# A two-helix minibinder against a death domain-containing protein

The target, a death domain-containing protein from Autobranchia, has this sequence: MSVKPGTKVEPKRSLSAASKKPKESAVLSDGSLAILAREISLDKLNGLVLCMYLNIPNTTIVQASNDATPRGLIDATDTAKIETTQKLLLLWKQLRVGKKEKDNVKELETALREMGKAEIADIIHDKDANNVELSSEALSSA

The starting design, a minibinder of 66 residues, has this one: SGETERQRIRREDRERAERFARQIREYERAYPPDSEEAKSVRELLRVFQRNQREYERELDAEEAAQ

A model of the two together, with the target as the first chain:
């Protein structure tokens, strides 16, 4: 009993995935920014303060906040605050496409230091030097 | 009237910013004045209003250059 081979020639694919996808700093990955947004947003309105020191436009901040908290800031849940900050940080990163990742990391560190979060800025500096993502454990000690 | 579309959008943006600033002040009043919460909200308002003034100055300069 012969078995017919099911050999198929896969079509050759053009691989363009290596174009402009440079090494992303691990501390600026979408996962790292989500962790940062969670940790900083649980404390009062610090998520919005960070976004303002990053020079995200006021109109963008107001729109994102109103979308997440239609009944106003006084009624904002922790989830709404985290989601607002996370959305804004991802938008901030999008606006930096094409810029050097080290400059973007330094901009984030500077904003954190200006708002009085030097311990978080130091953690980000150290994680970036080791090319390691942020973790909740690292940030919860700040 | 003499309000252009550009002027209307700018006025509406200013009004939205003023409403947001009022929300920040209402949030501040929910906490004791000496609390860390109230201090954080005052910093938010200060930076928000500074950024708004800088934006308005940029728009004024652009309009003056036309």
């Amino acid at each position: 009993m012969s078995v017919k081979p099911g050999t198929k020639v896969e079509p050759k694919r053009s691989l363009s995935a290596a174009s402009k996808k440079p090494k992303e700093s691990a501390v600026l990955s979408d996962g790292s920014l989500a962790i940062l947004a969670r940790e900083i947003s649980l404390d009062k309105l610090n998520g919005l303060v960070l976004c303002m020191y990053l020079n995200i436009p006021n109109t963008t901040i107001v729109q994102a906040s109103n979308d997440a908290t239609p009944r106003g800031l006084i009624d904002a849940t922790d989830t709404a605050k985290i989601e607002t900050t996370q959305k804004l940080l991802l938008l901030w990163k999008q606006l930096r496409v094409g810029k050097k990742e080290k400059d973007n990391v330094k901009e984030l560190e500077t904003a954190l230091r200006e708002m009085g979060k030097a311990e978080i800025a130091d953690i980000i500096h150290d994680k970036d030097a080791n090319n390691v993502e942020l973790s909740s454990e690292a940030l919860s000690s700040a | 009237s003499g309000e252009t579309e550009r002027q209307r959008i700018r006025r509406e943006d200013r009004e939205r910013a003023e409403r947001f600033a009022r929300q920040i002040r209402e949030y501040e009043r929910a906490y004791p004045p000496d609390s860390e919460e109230a201090k954080s909200v005052r910093e938010l308002l200060r930076v928000f209003q500074r950024n708004q003034r800088e934006y308005e100055r940029e728009l004024d300069a652009e309009e003056a250059a036309q």

Nothing here rests on measurement: every structure and every effect on binding is predicted.

## The site

The site on the target is mostly helical. Its L45, L48, V49, M52, V62, L73 and I74 offer hydrophobic surface, while K44, Y53, N58 and exposed backbone groups offer polar partners.

In the starting design, binder helix 1 lays F20, Q23 and Y27 around target L73. Helix 2 sets L44, V47 and F48 against target M52, and its E43, R46 and Q52 supply hydrogen bonds. Each mutant below is built on the best design so far and compared with it, and only improvements are carried forward.

## E37D

Binder E37, on helix 2, only grazes target K44. For binding to the target, E37D is predicted to be neutral, so E37 stays. The shorter aspartate rests against K44 but also lies near the like charge of target D43, while binder E26 picks up target I74. The added contact and the repulsion may cancel.

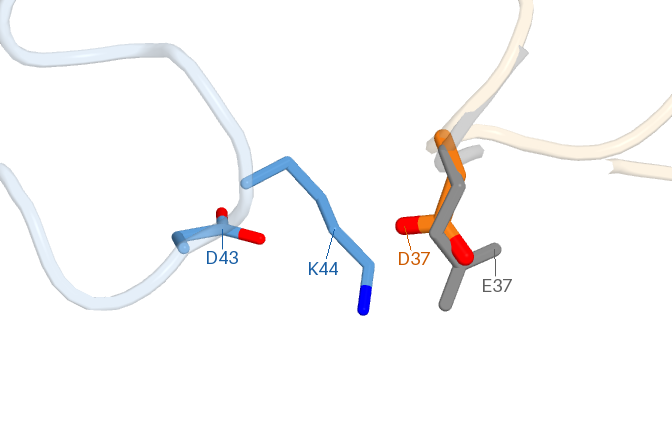
E37D beside target D43 and K44, with the old side chain in gray, the new one in orange and target residues in blue. These views use one predicted model apiece and draw its polar contacts as dashes; some don't hold up in repeat predictions, and the text doesn't count them.

## Y55T

Binder Y55 lies farther along helix 2 and makes no lasting contact with the target. Provided Y55T is present, the binder's hold on the target is expected to tighten, and this mutant becomes the best design so far. Threonine makes no lasting contact either, so the contacts do not explain the gain.

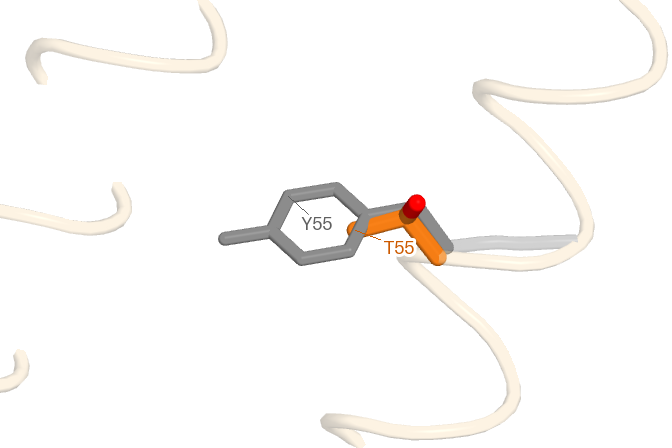
Y55T, with no target residue near enough to be drawn.

## E36W

Binder E36, on helix 2, brushes target K44. With E36W, the binder is expected to bind far less tightly, and the mutation is dropped. Tryptophan does lie against K44, but it puts a bulky, uncharged ring where an acid sat near a positive charge. That exchange may cost more than the closer contact returns.

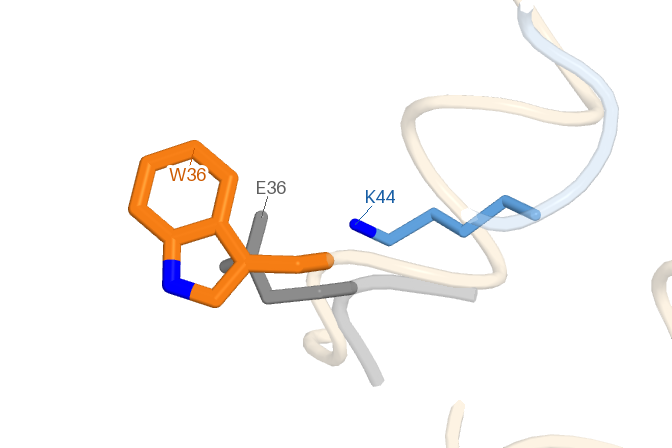
E36W next to target K44.

## N51Q

Binder N51, on helix 2, hydrogen-bonds to the backbone of target M52. Relative to the best design so far, N51Q is predicted to disfavor complex formation, so N51 stays. Glutamine makes the same bond, which leaves the loss without an obvious cause. Perhaps the longer side chain pays more to hold its amide in place.

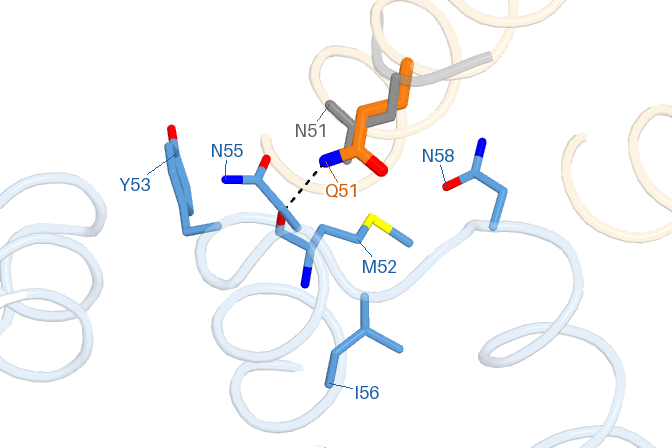
N51Q among target M52, Y53, N55, I56 and N58.

## A30V+V41A

Binder A30, on helix 1, just reaches target I74, and V41, on helix 2, just reaches target L45. Put simply, A30V+V41A is predicted to make this binder stick more tightly, and both mutations join Y55T in the best design so far.

V30 now sits against target I74, while A41 still only skims L45. Binder Y27 leaves I74 and hydrogen-bonds to target K81, and binder S40 trades its contact with target K44 for a hydrogen bond to the L45 backbone. Adding bulk on one helix and trimming the other may let the binder settle better, but neither mutation can be credited alone.

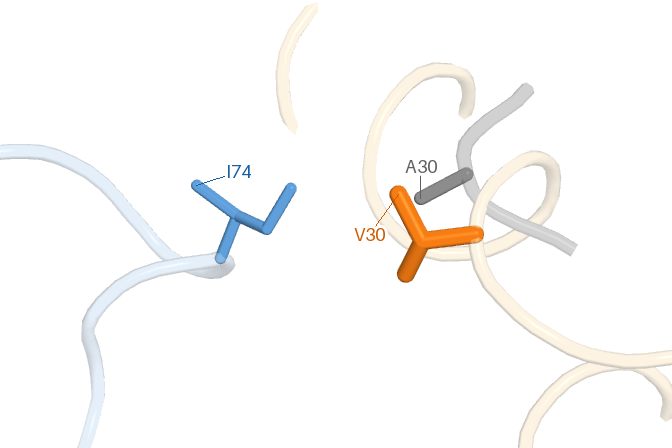
A30V beside target I74.

## Y27Q+E43L

Binder Y27, on helix 1, contacts target L45, L73 and K81, with a hydrogen bond to the last. On helix 2, binder E43 touches target V49 and hydrogen-bonds to Y53. Following Y27Q+E43L, this binder is predicted to bind less tightly, and neither mutation is kept.

Q27 touches target L45 and I74 but loses L73 and K81. L43 keeps target V49, but its side chain cannot hydrogen-bond to Y53, and binder R46 loses its bond there too. Either the missing ring or the missing bonds could account for the decline.

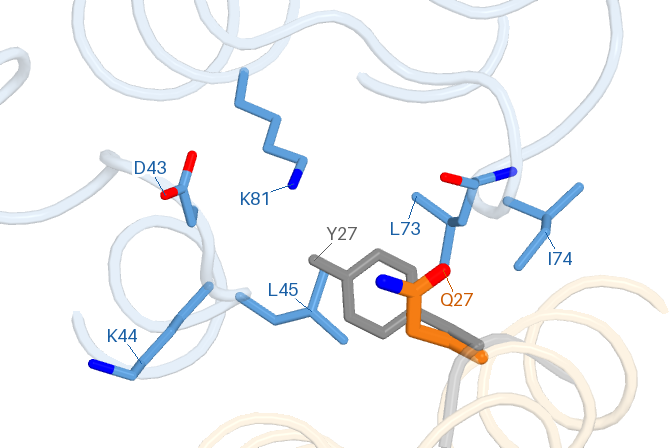
Y27Q with target D43, K44, L45, L73, I74 and K81.

## N51T

In the model of the best design so far, binder N51 only lightly meets target M52 and N58. For binding to the target, N51T is computed to be neutral, and it is not carried forward. Threonine leans on N58. Set beside the glutamine result, this suggests that a compact polar side chain suits the position better than a long one.

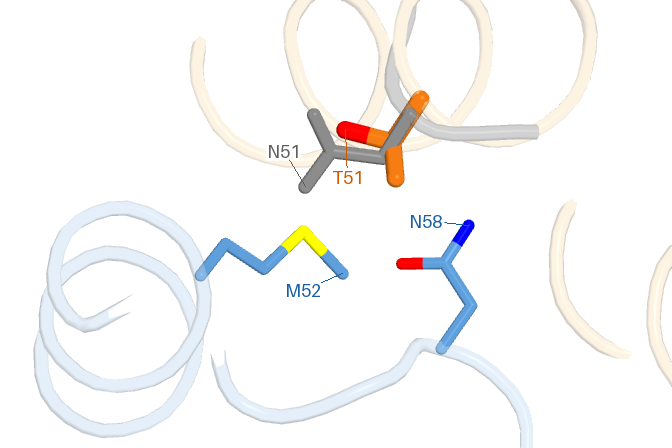
N51T with target M52 and N58.

## R50K

Binder R50, on helix 2, makes glancing contact with target Y53. With R50K present, the binder's hold on the target is expected to stay the same, so R50 remains. Lysine keeps the positive charge but has no consistent target contact, which suggests that arginine's light touch contributes little.

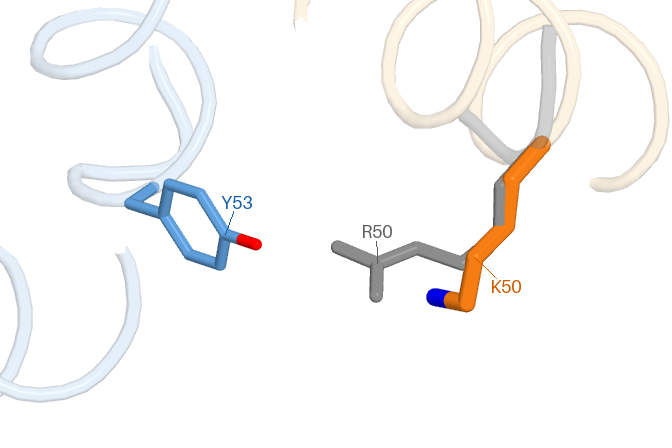
R50K near target Y53.

## L44A

Binder L44, on helix 2, sits in the hydrophobic patch formed by target L45, L48, V49 and M52. With L44A, the binder is expected to bind more tightly, and the mutation enters the best design so far.

Of those partners, alanine keeps only M52. Elsewhere, binder F20 gains target I61, binder E43 adds packing against target Y53, and binder Y27 moves from target K81 back to I74. Leucine may have been propping the two surfaces apart. A side chain with many neighbors can still be too large for its place.

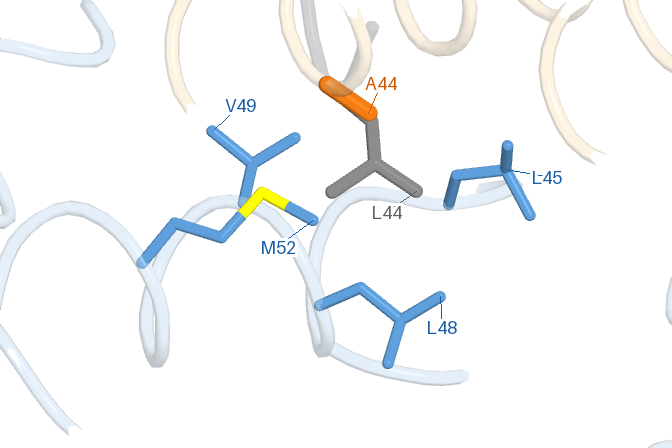
L44A facing target L45, L48, V49 and M52.

## F20I

Binder F20, on helix 1, nestles among target I61, V62, S65 and L73. Relative to the best design so far, F20I is predicted to strongly disfavor complex formation, so F20 stays.

Isoleucine reaches only V62. Binder Y27 also loses target L73, and binder E37 loses the salt bridge it has by now formed with target K44. Although hydrophobic, a short branched side chain probably cannot span the surface that the flat ring covers.

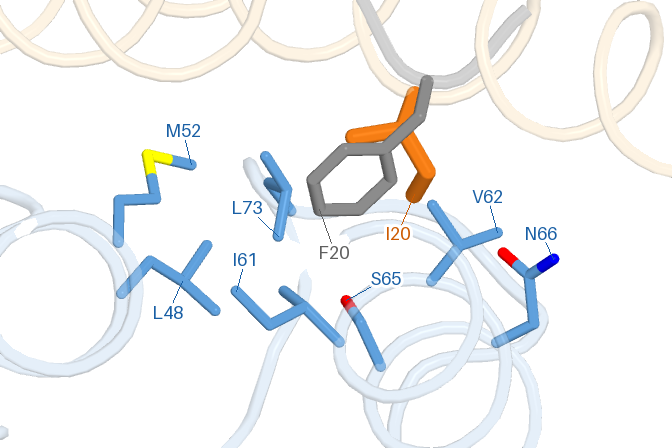
F20I among target L48, M52, I61, V62, S65, N66 and L73.

## Y27F

Binder Y27 now lies against target L45, L73 and I74. Put simply, Y27F is predicted to leave this binder sticking just as before, and tyrosine is retained. Phenylalanine keeps target L45 and L73 and swaps I74 for K44, while binder E37 loses its salt bridge. The tyrosine hydroxyl appears dispensable here.

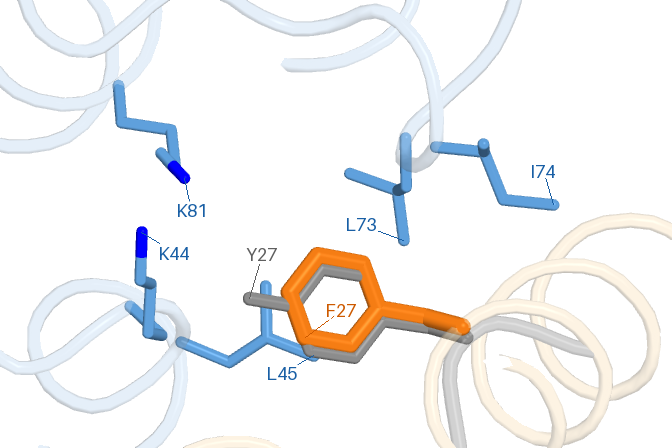
Y27F with target K44, L45, L73, I74 and K81.

## Y27F+R50K

This mutant alters both binder Y27, which rests on target L45, L73 and I74, and binder R50, which grazes target Y53. Following Y27F+R50K, the binder is expected to bind about as tightly as the best design so far, which stands. F27 holds target L45 and L73, and K50 has no regular partner. Each conservative mutation is neutral alone, and pairing them reveals no hidden benefit.

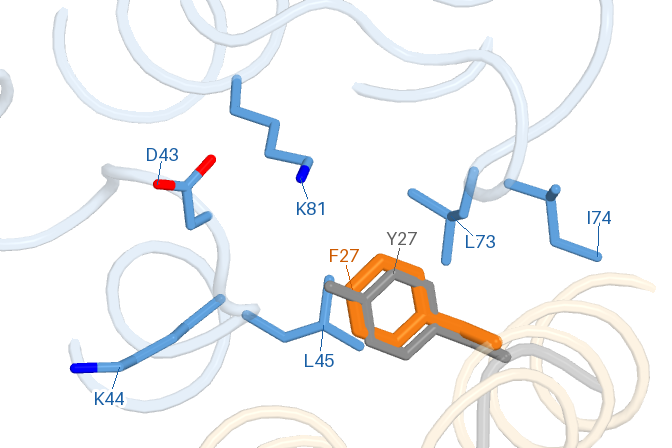
Y27F with target D43, K44, L45, L73, I74 and K81.

## Y27W+V30G

On binder helix 1, Y27 covers target L45, L73 and I74, while V30, a turn away, now only brushes I74. For binding to the target, Y27W+V30G is modelled as neutral, and the pair is set aside.

W27 keeps the tyrosine's partners and adds target K44, whereas G30 falls out of contact. Position 27 seems to accept a larger ring, although a gain from one mutation could be masking a loss from the other.

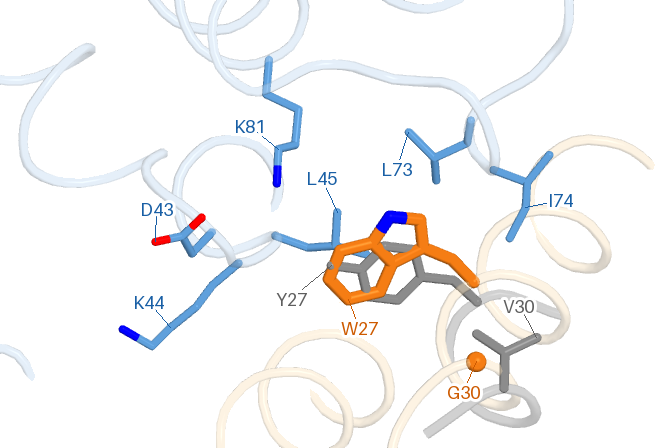
Y27W+V30G with target D43, K44, L45, L73, I74 and K81.

## R16I

Binder R16, on helix 1, skims target V62. Provided R16I is present, the binder's predicted hold on the target is unchanged, so R16 stays. Isoleucine settles against V62, but binder F20 loses target I61 and binder E37 loses its salt bridge. The new hydrophobic contact may be too minor to matter, or may be offset by those losses.

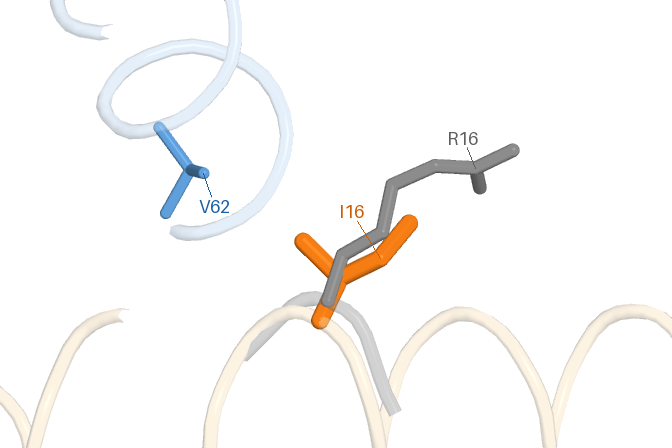
R16I beside target V62.

## S40T

Binder S40, on helix 2, touches target L45 and hydrogen-bonds to its backbone. With S40T, the binder is expected to bind just as tightly, and serine is kept. Threonine contacts target L45 and N46 without the backbone bond, and binder E37 parts from target K44. Extra packing plausibly makes up for the lost polar contacts.

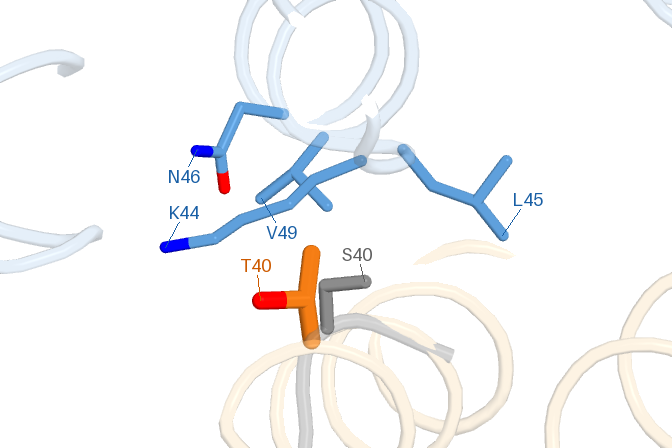
S40T among target K44, L45, N46 and V49.

## E37Y+N51L

On binder helix 2, E37 forms a salt bridge with target K44, and N51 again hydrogen-bonds to the backbone of target M52. Relative to the best design so far, E37Y+N51L is computed to disfavor complex formation, and both mutations are dropped.

Y37 and L51 touch the same respective partners, but both polar interactions vanish, and binder E43 loses packing against target V49 and Y53. Since several neutral mutants also lack the salt bridge, its loss alone is an unlikely explanation. The effects of the two mutations cannot be separated.

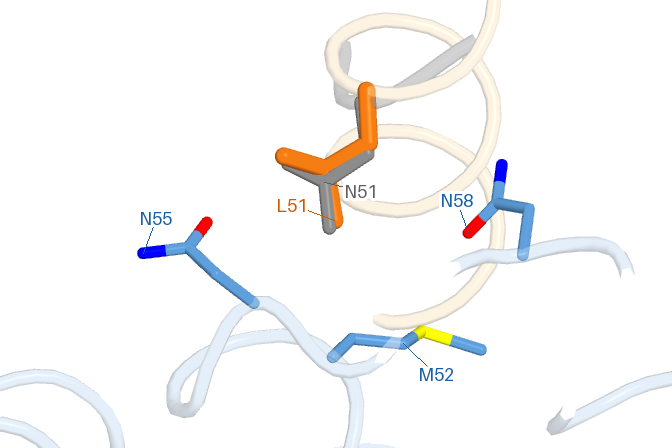
N51L with target M52, N55 and N58.

## F20I+E37Q

Binder F20 spans target I61, V62, S65 and L73, and binder E37 pairs with target K44. Put simply, F20I+E37Q is predicted to make this binder stick far less tightly, so neither is adopted. I20 again touches only target V62, and the uncharged Q37 hardly reaches K44. F20I alone gives a large predicted loss, so it is probably the main cause here.

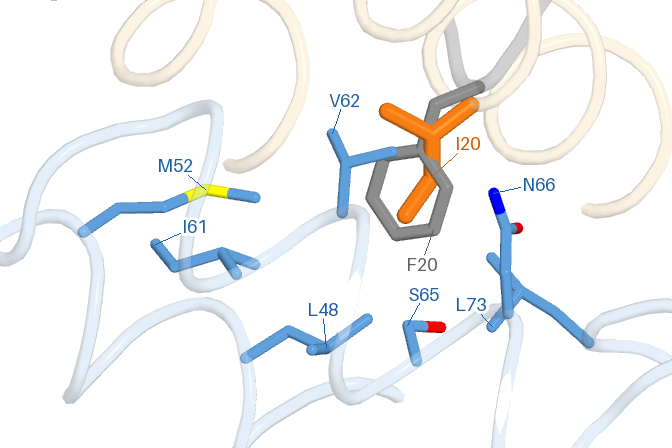
F20I with target L48, M52, I61, V62, S65, N66 and L73.

## The final design: A30V+V41A+L44A+Y55T

The best design overall is predicted to bind far better than the starting design, and its interface is modelled with confidence.

Its sequence is: SGETERQRIRREDRERAERFARQIREYERVYPPDSEEAKSAREALRVFQRNQRETERELDAEEAAQ

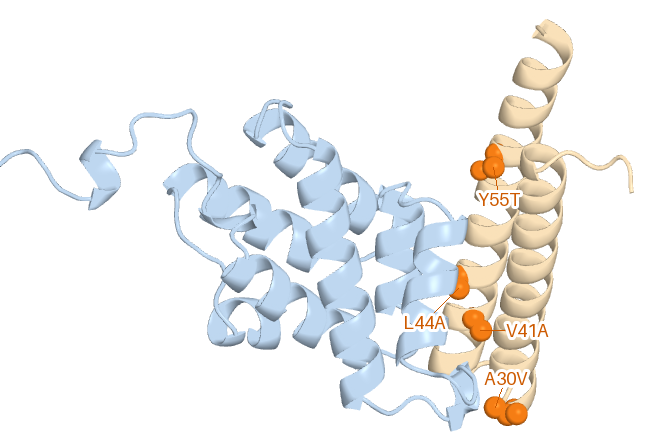
The whole final complex, with the target in pale blue, the binder in pale orange and the side chains that differ from the start as orange spheres.

## What this target wants from a binder

On binder helix 1, the predictions favor aromatic rings. The clearest case is F20, spread over target I61, V62, S65 and L73. Position 27, against target L45 and L73, takes tyrosine or phenylalanine, and also tryptophan when paired with G30.

On binder helix 2, they favor alanine over leucine at position 44, opposite target M52, and a compact polar residue at 51. Serine and threonine serve equally at 40. V30 with A41 is favored as a pair, and T55 is favored without a clear structural reason.

The final model also has binder V47 and F48 against target M52, with hydrogen bonds from binder E43 and R46 to target Y53, from Q52 to target N58, and from Q23 to the backbone of target L73. None of these binder positions is varied alone, so their individual worth is unknown.

The predictions argue against isoleucine at binder position 20, tryptophan at 36 and glutamine at 51, and against the pairs Y27Q+E43L and E37Y+N51L. Overall, they favor keeping the rings and the polar groups around them while limiting bulk at the center of the interface.